Mutating a nanobody against polynucleotide kinase

Let's begin with an isoleucine on a helix of our target, polynucleotide kinase. Its hydrophobic side chain stands among charged and polar neighbours, and our starting nanobody surrounds it with aromatic rings and a leucine. Nobody has measured binding here: every structure and outcome comes from a prediction model.

The target sequence is: MKKHKTIFCDIDGTIFKYRKFETYKTTDPEVTDMARERLIDWRNRGHMIILTTARPEDYRAHTIKELASNGIPYDRLIMGIERGPRYLINDMDPGKPGIRAFAFNLNRDEGMSKVIIKEED

The starting nanobody is: QVQLQESGGGSVQAGGSLTLSCAASGYTDNLVYSGWFRQAPGKENEGVAAIIISKGKITYADSVKGRFTISRDNAKDTVYLRMNSLKPEDTAIYYCASLAFSPDRGHVIPYWGQGTQVTVSS

Modelled complex:
């Protein structure tokens, strides 16, 4: 049986094409290549999706509306994180070798077609 | 909750045509996306064609543009995938997928059909 994973995924520049913050409430986002499809597939495989964004917390209702109207599935939305680099820190399984922290750095707006989540037991 | 049922799969020779159907039932008032995915042996799931209902937009994978057509019959809550000029590399299990907004959950929920086999022989 394959282990279900937790996927942390950025919003602006990753799922939605980049827009200047001051235009969010007056423009409609465009979904990047394969982003929706990747997220649907990962949810179907049983993975948890946590969206993370530097958008401030008082934009939560607006952000939820954009995500829903553009068909973006997720389990949790964490807002108000810092705009700088994001670090994932995790232990390794002491009884079994293997990487438990992965990172993908995408070009802005390139989409998610090359992001592959390996299915391991 | 939404239930999806695919039909129309089968075997066909290269160059042939097939039309897949996906009937949605249950609480279908909040559908925001309907589309098709496929998975060939040893390959990742691939998005094939989709209707973003909330935006009135249709998208296709590059590998199927000009050969496949997605359409939706709103009155029947049914989505179709007409596949023309089929090639052996189109062989896969084809899955219908939908996203529905859940007011109780505050976000969209994905639903996935059981899949229908399409086999294209040379």
């Amino acid at each position: 049986m394959k282990k279900h994973k937790t996927i942390f995924c950025d919003i602006d520049g990753t799922i939605f094409k980049y827009r200047k913050f001051e235009t969010y409430k007056t423009t409609d986002p465009e979904v990047t290549d394969m982003a929706r499809e990747r997220l649907i597939d990962w949810r179907n495989r049983g993975h948890m999706i946590i969206l993370t964004t530097a958008r401030p917390e008082d934009y939560r209702a607006h952000t939820i509306k954009e995500l829903a109207s553009n068909g973006i599935p997720y389990d949790r939305l964490i807002m108000g994180i810092e705009r700088g680099p994001r670090y994932l820190i995790n232990d390794m399984d002491p009884g079994k070798p293997g990487i438990r922290a992965f990172a993908f750095n995408l070009n802005r707006d390139e989409g998610m077609s090359k992001v592959i989540i390996k299915e391991e037991d | 909750q939404v239930q999806l049922q695919e039909s129309g799969g089968g075997s066909v020779q290269a160059g042939g045509s097939l039309t897949l159907s996906c009937a949605a039932s249950g609480y279908t008032d909040n559908l925001v996306y309907s589309g098709w995915f496929r998975q060939a042996p040893g390959k990742e799931n691939e998005g094939v064609a989709a209707i973003i209902i909330s935006k009135g937009k249709i998208t296709y994978a590059d590998s199927v543009k000009g050969r496949f057509t997605i359409s939706r019959d709103n009155a029947k809550d049914t989505v179709y995938l007409r596949m023309n000029s089929l090639k052996p590399e189109d062989t896969a299990i084809y899955y219908c997928a939908s996203l529905a907004f859940s007011p109780d959950r505050g976000h969209v929920i994905p639903y996935w059909g059981q899949g229908t086999q399409v086999t294209v022989s040379s």

We number each chain sequentially, without an antibody numbering scheme, which makes that isoleucine Ile40. The nanobody's framework lies against its helix, CDR2 reaches target Ser69, and CDR3 runs along target Ala68 to Tyr74. Each round mutates the best nanobody so far, which we call the template.

Round 1. We start with Phe101→Trp/Val108→Leu in CDR3. Both original residues touch target Ala68, and the valine also meets Ile72 and Pro73. The pair is predicted to bind better and becomes the template. The tryptophan adds target Ile64 and the leucine adds Gly71. Fuller coverage of this nonpolar surface probably helps, though we cannot divide the credit.

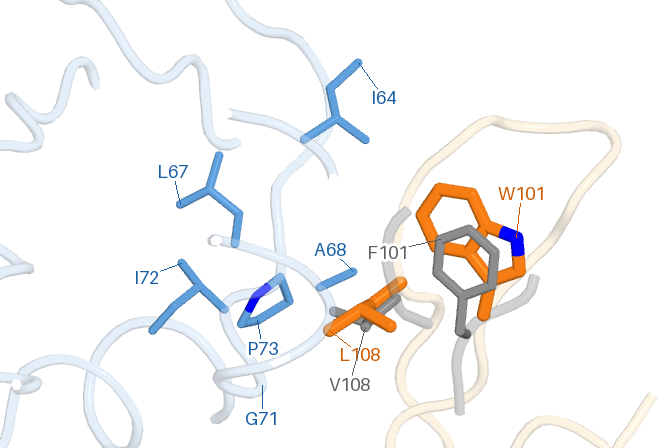
Phe101→Trp/Val108→Leu, with old side chains in gray, new ones in orange, and target residues including Ile64, Ala68 and Gly71 in blue. In every panel, a dashed line is a polar contact in that particular model; the text goes by what most predictions agree on, which may be fewer bonds.

Round 2. Leu108→Ser replaces the leucine lying across target Ala68, Gly71, Ile72 and Pro73. Predicted affinity falls. The serine's backbone hydrogen-bonds to target Arg43, but that apparently cannot make up for the lost hydrophobic packing.

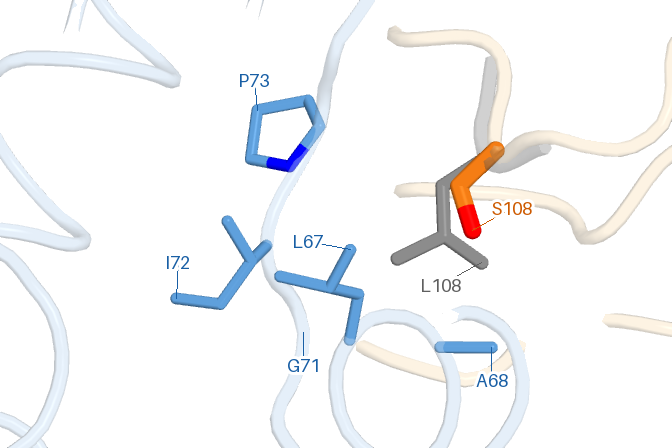
Leu108→Ser beside target Ala68, Gly71, Ile72 and Pro73.

Round 3. Now take Leu99→Asn/Leu108→Trp. In CDR3, Leu99 touches target Ile40, Gly71 and Pro73, while Leu108 covers the adjoining Ala68 patch. The result is a large predicted loss. The model cannot place this nanobody reliably, so we can only suspect that a polar amide, a bulky ring or both fit poorly.

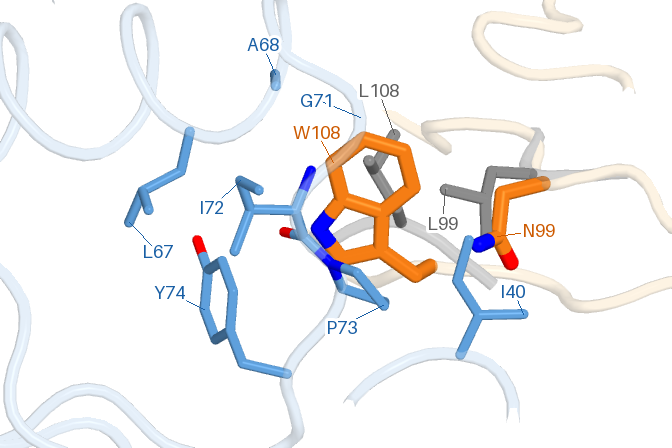
Leu99→Asn/Leu108→Trp with target Ile40, Ala68, Gly71 and Pro73.

Round 4. Leu108→Ala trims the side chain on the target's Ala68 patch to a methyl group. This variant is expected to be a much weaker binder, and its position on the target is uncertain. Alanine is nonpolar, but presumably too short to span the patch.

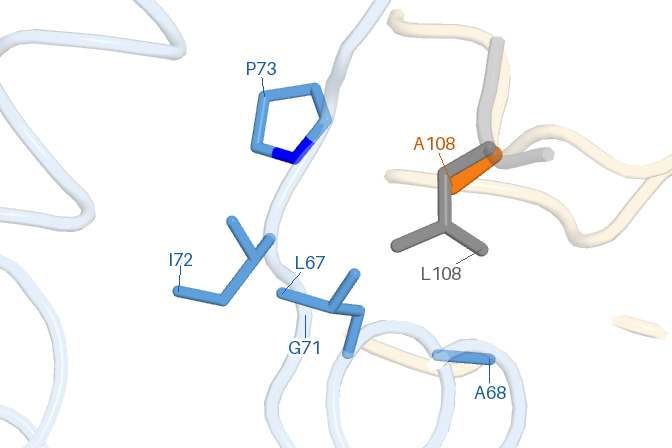
Leu108→Ala facing target Ala68, Ile72 and Pro73.

Round 5. Tyr33→Lys/Ile52→Phe takes us to CDR1 and CDR2. The tyrosine rests on target Arg36 and Ile40, the isoleucine on Arg36 and Asn70. The modelled interaction gets far weaker, with no dependable arrangement to inspect. Lysine may repel the arginine, or phenylalanine may crowd it.

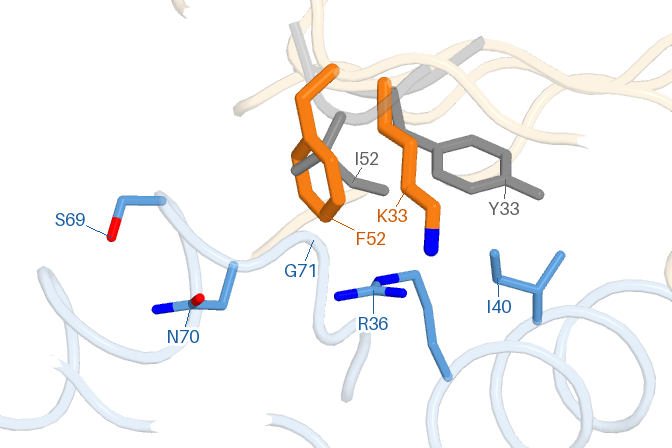
Tyr33→Lys/Ile52→Phe laid onto the template's pose, near target Arg36, Ile40 and Asn70.

Round 6. Gly106→Ser adds a side chain where CDR3 only grazes target Ile64 and Tyr74. Predicted affinity falls sharply. The serine's backbone hydrogen-bonds to Tyr74, but nanobody His107 loses its own bond there and its contact with target Asp75. Nanobody Lys55 also loses its salt bridge to target Asp28, suggesting a shift that spreads beyond the loop.

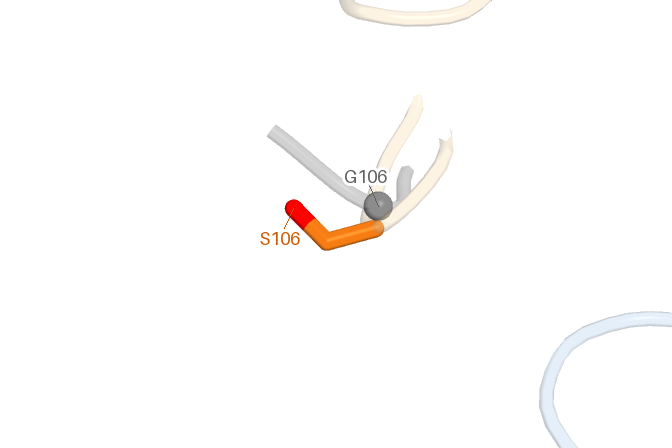
Gly106→Ser, with no target residue near enough to be drawn.

Round 7. Leu99→Trp/Leu108→Met changes the leucines over target Ile40 and the Ala68 patch, keeping both positions hydrophobic. The design is predicted to bind far worse. No trustworthy complex emerges, but shape seems to matter at one or both positions.

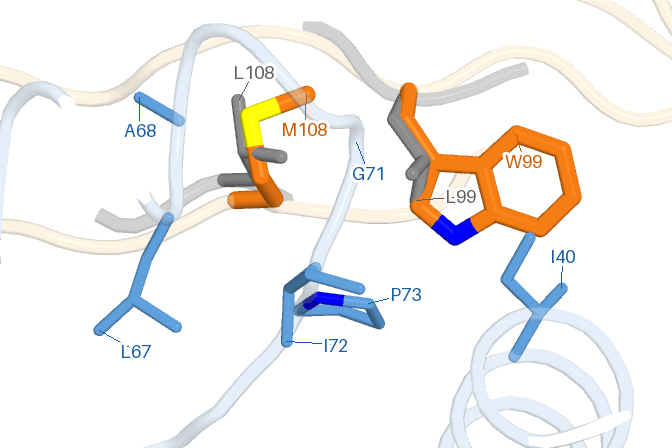
Leu99→Trp/Leu108→Met superimposed on the template's pose, with target Ile40, Ala68 and Pro73.

Round 8. Consider Ser54→Thr/His107→Leu. The CDR2 serine hydrogen-bonds to the backbone of target Ser69; the CDR3 histidine bonds to that of Tyr74 and leans on Tyr74 and Asp75. We get a predicted gain, and both mutations join the template. Threonine preserves its bond, while leucine keeps only the packing, and nanobody Trp101 slips off target Ile64. These contacts don't explain the gain, and neither mutation is tested alone.

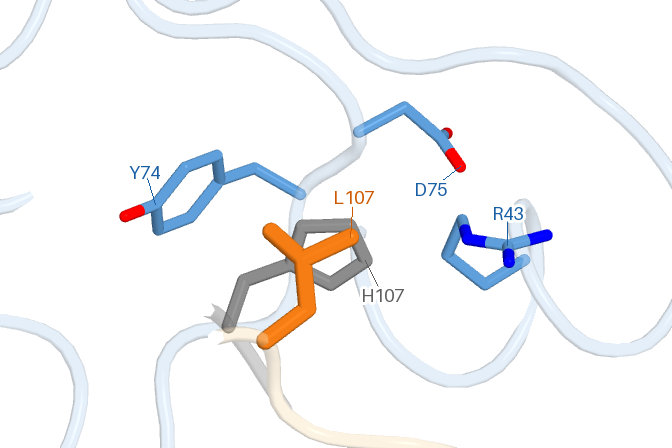
His107→Leu beside target Arg43, Tyr74 and Asp75.

Round 9. Leu108→Ile moves a methyl branch in the side chain covering target Ala68, Gly71, Ile72 and Pro73. The predicted loss is large. Isoleucine misses Gly71 while keeping the others, and nanobody Trp101 regains target Ile64. Since size is unchanged, branching next to the backbone probably suits this surface less well.

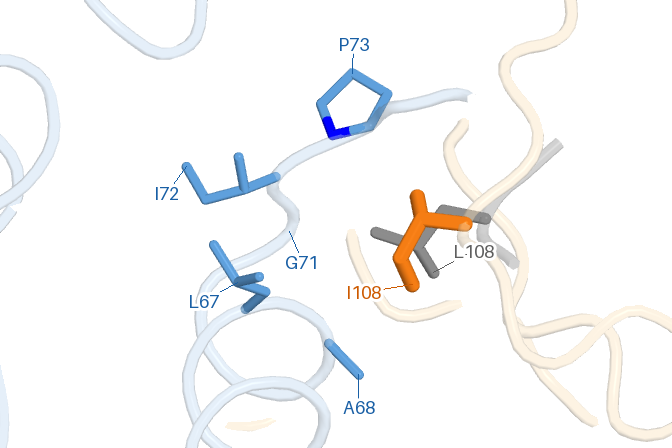
Leu108→Ile against target Ala68, Gly71, Ile72 and Pro73.

Round 10. Thr54→Leu/Trp101→Ala replaces the hydroxyl bonded to target Ser69 and the ring resting on Ala68. The modelled interaction gets weaker. Leucine still touches Ser69 without the hydrogen bond, and alanine finds no lasting partner. Either loss could be responsible.

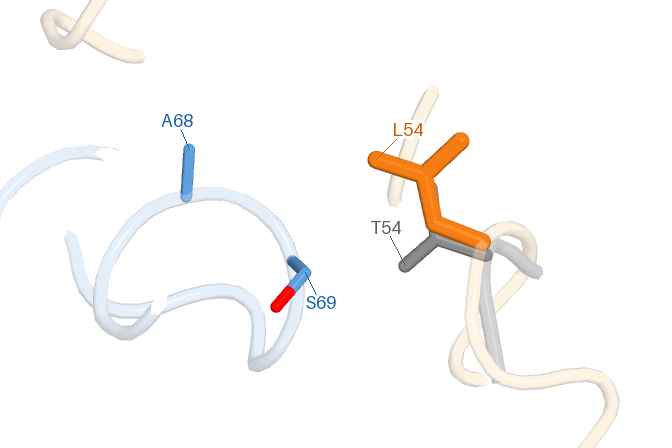
Thr54→Leu near target Ala68 and Ser69.

Round 11. In Thr54→Ile/Ala97→Ile, we change that same partner of target Ser69, along with a CDR3 alanine that makes no steady contact. This one is predicted to bind worse. Nanobody Ile97 just brushes target Ile40 and Asn44, and Ile54 packs without the hydrogen bond. Although nanobody Lys55 gains a bond to target Asn70, the missing hydroxyl is again a plausible cost.

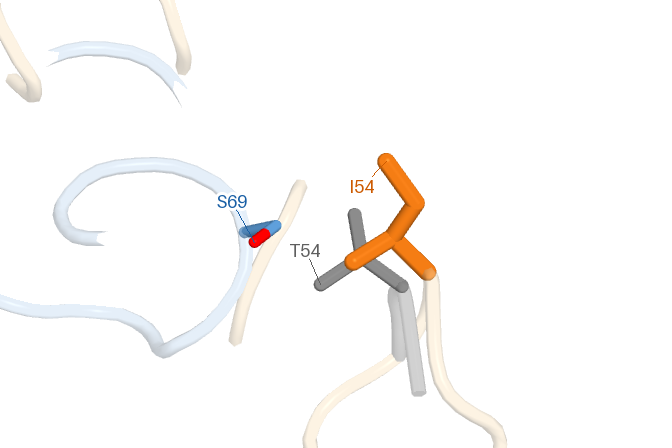
Thr54→Ile next to target Ser69.

Round 12. Pro110→Tyr alters the CDR3 proline that sits against target Arg43. We expect a weaker binder from the prediction. Tyrosine hydrogen-bonds to the backbone of Arg43 and touches Asn44, but nanobody Leu107 loses target Asp75 and Leu108 loses Pro73. The ring may make its contacts at the expense of the loop's fit.

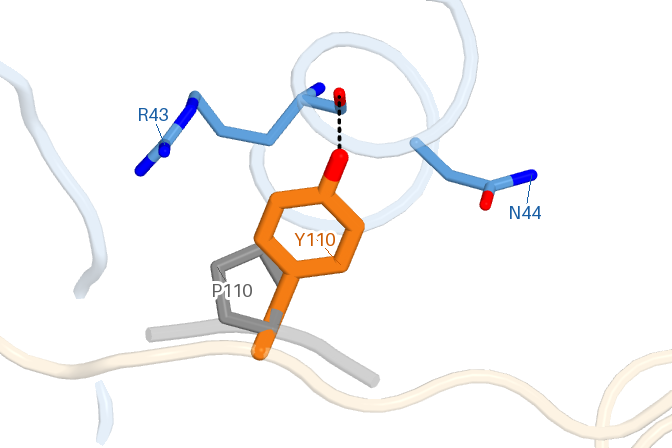
Pro110→Tyr with target Arg43 and Asn44.

Round 13. Lys55→His/Gly106→Phe changes the CDR2 lysine that pairs with target Asp28 and touches Ser69, plus a glycine now without a steady partner. Predicted affinity falls. Histidine hydrogen-bonds to the backbone of Ser69, and the phenylalanine's backbone bonds to target Tyr74, but the salt bridge is gone. Losing either the charge or glycine's flexibility could account for the result.

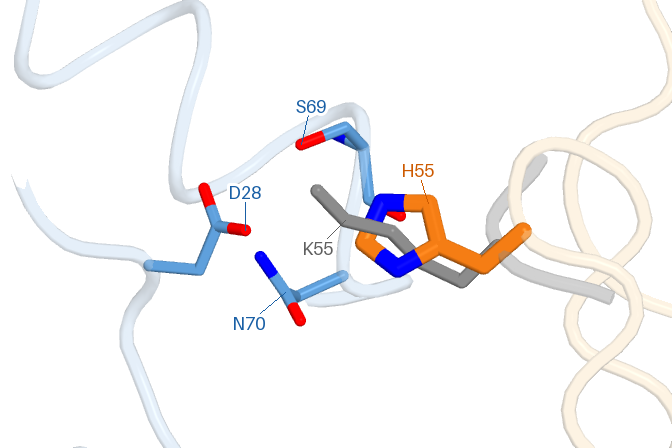
Lys55→His near target Asp28, Ser69 and Asn70.

Round 14. Pro110→Gln returns us to the proline on target Arg43. Predicted affinity rises, and the template takes the glutamine. It hydrogen-bonds to Arg43 and to the backbone of target Ile40, and packs against Ile40 too, although nanobody Leu99 loses target Pro73. A slender, flexible amide seems to reach polar partners that proline cannot, without tyrosine's bulk.

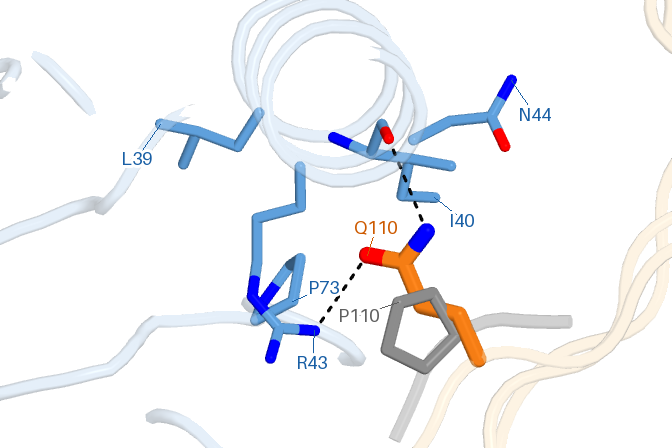
Pro110→Gln among target Ile40, Arg43, Asn44 and Pro73.

Round 15. Leu108→Val/Gln110→Ile exchanges the leucine on target Ala68, Gly71 and Ile72 and the glutamine bonded to Ile40 and Arg43. The modelled interaction becomes much weaker. Valine reaches only Ala68, while isoleucine touches target Ile40, Arg43 and Pro73 without hydrogen bonds. Reduced packing and lost bonds may both contribute.

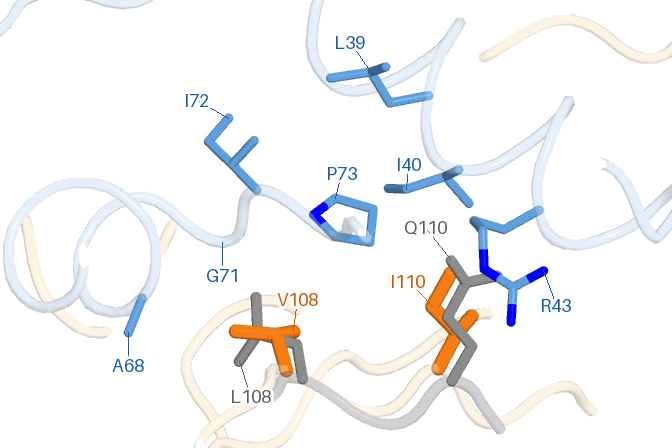
Leu108→Val/Gln110→Ile with target Ile40, Arg43, Ala68 and Pro73.

Round 16. With Leu99→Phe/Leu107→Thr, we replace one leucine on target Ile40 and Gly71 and another on Tyr74. A steep predicted loss follows, and the model settles on no clear placement. Perhaps the ring is too big, or threonine covers the tyrosine poorly.

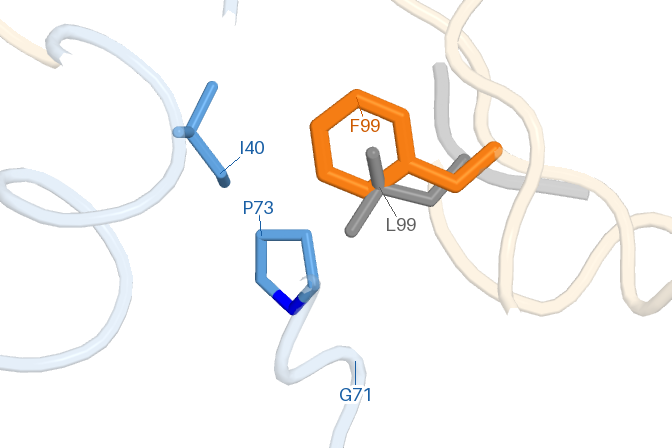
Leu99→Phe beside target Ile40, Gly71 and Pro73.

Round 17. Trp101→Tyr/Gln110→Phe changes the ring currently on target Ile64 and Ala68 and the amide bonded to Ile40 and Arg43. The variant is predicted to bind much worse. Tyrosine keeps only Ala68, and phenylalanine lies on target Ile40 and Asn44 without hydrogen bonds. Nanobody Trp112 loses its Ile40 packing and its bond to Asn44, so competition from the new phenyl ring may be part of the cause.

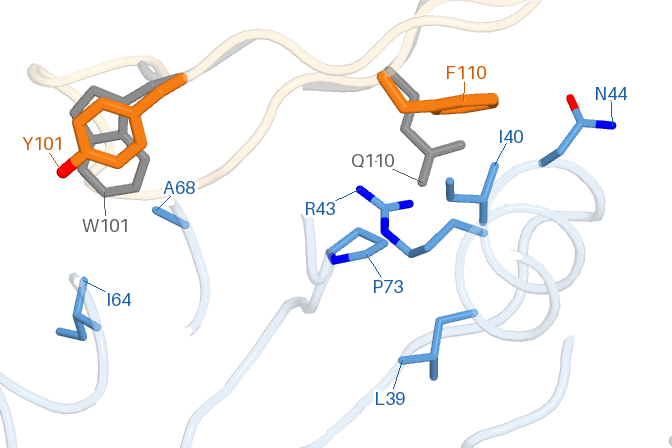
Trp101→Tyr/Gln110→Phe with target Ile40, Asn44, Ile64 and Ala68.

Our best design is therefore the template from round 14, carrying Ser54→Thr/Phe101→Trp/His107→Leu/Val108→Leu/Pro110→Gln. It is predicted to bind far better than the start.

Its sequence is: QVQLQESGGGSVQAGGSLTLSCAASGYTDNLVYSGWFRQAPGKENEGVAAIIITKGKITYADSVKGRFTISRDNAKDTVYLRMNSLKPEDTAIYYCASLAWSPDRGLLIQYWGQGTQVTVSS

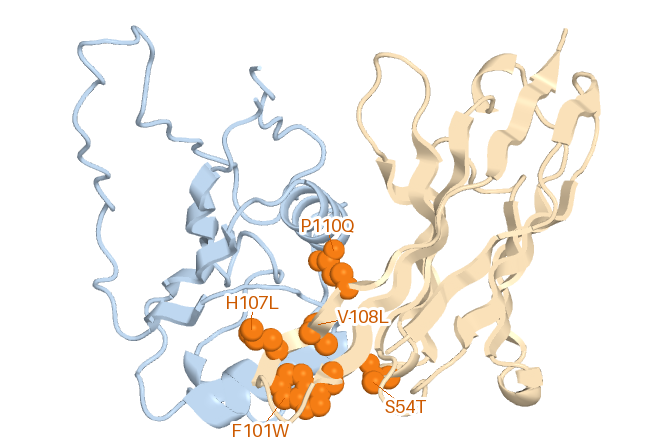
The whole final complex, with the target in pale blue, the nanobody in pale orange and the side chains that differ from the start as orange spheres.

So what does this target want? The predictions favor a hydrophobic collar around its Ile40, supplied by nanobody Tyr33, Phe37, Leu99 and Trp112, although Phe37 and Trp112 are never varied. The clearest preference is for leucine at nanobody position 108, over target Ala68, Gly71 and Ile72. Nanobody Trp101 and Leu107 extend that packing, though their support comes only from paired mutations.

Around this core, the predictions favor well-placed polar groups on the nanobody: glutamine at 110 for target Arg43 and the Ile40 backbone and, less certainly, a hydroxyl at 54 for Ser69 and lysine at 55 for Asp28. They also favor keeping glycine at 106. They argue against shortening or rebranching Leu108 and against aromatic rings at 110, and every pair that replaces Leu99 brings a large predicted loss. When a mutation makes a new hydrogen bond, look at what it and its neighbours give up in return.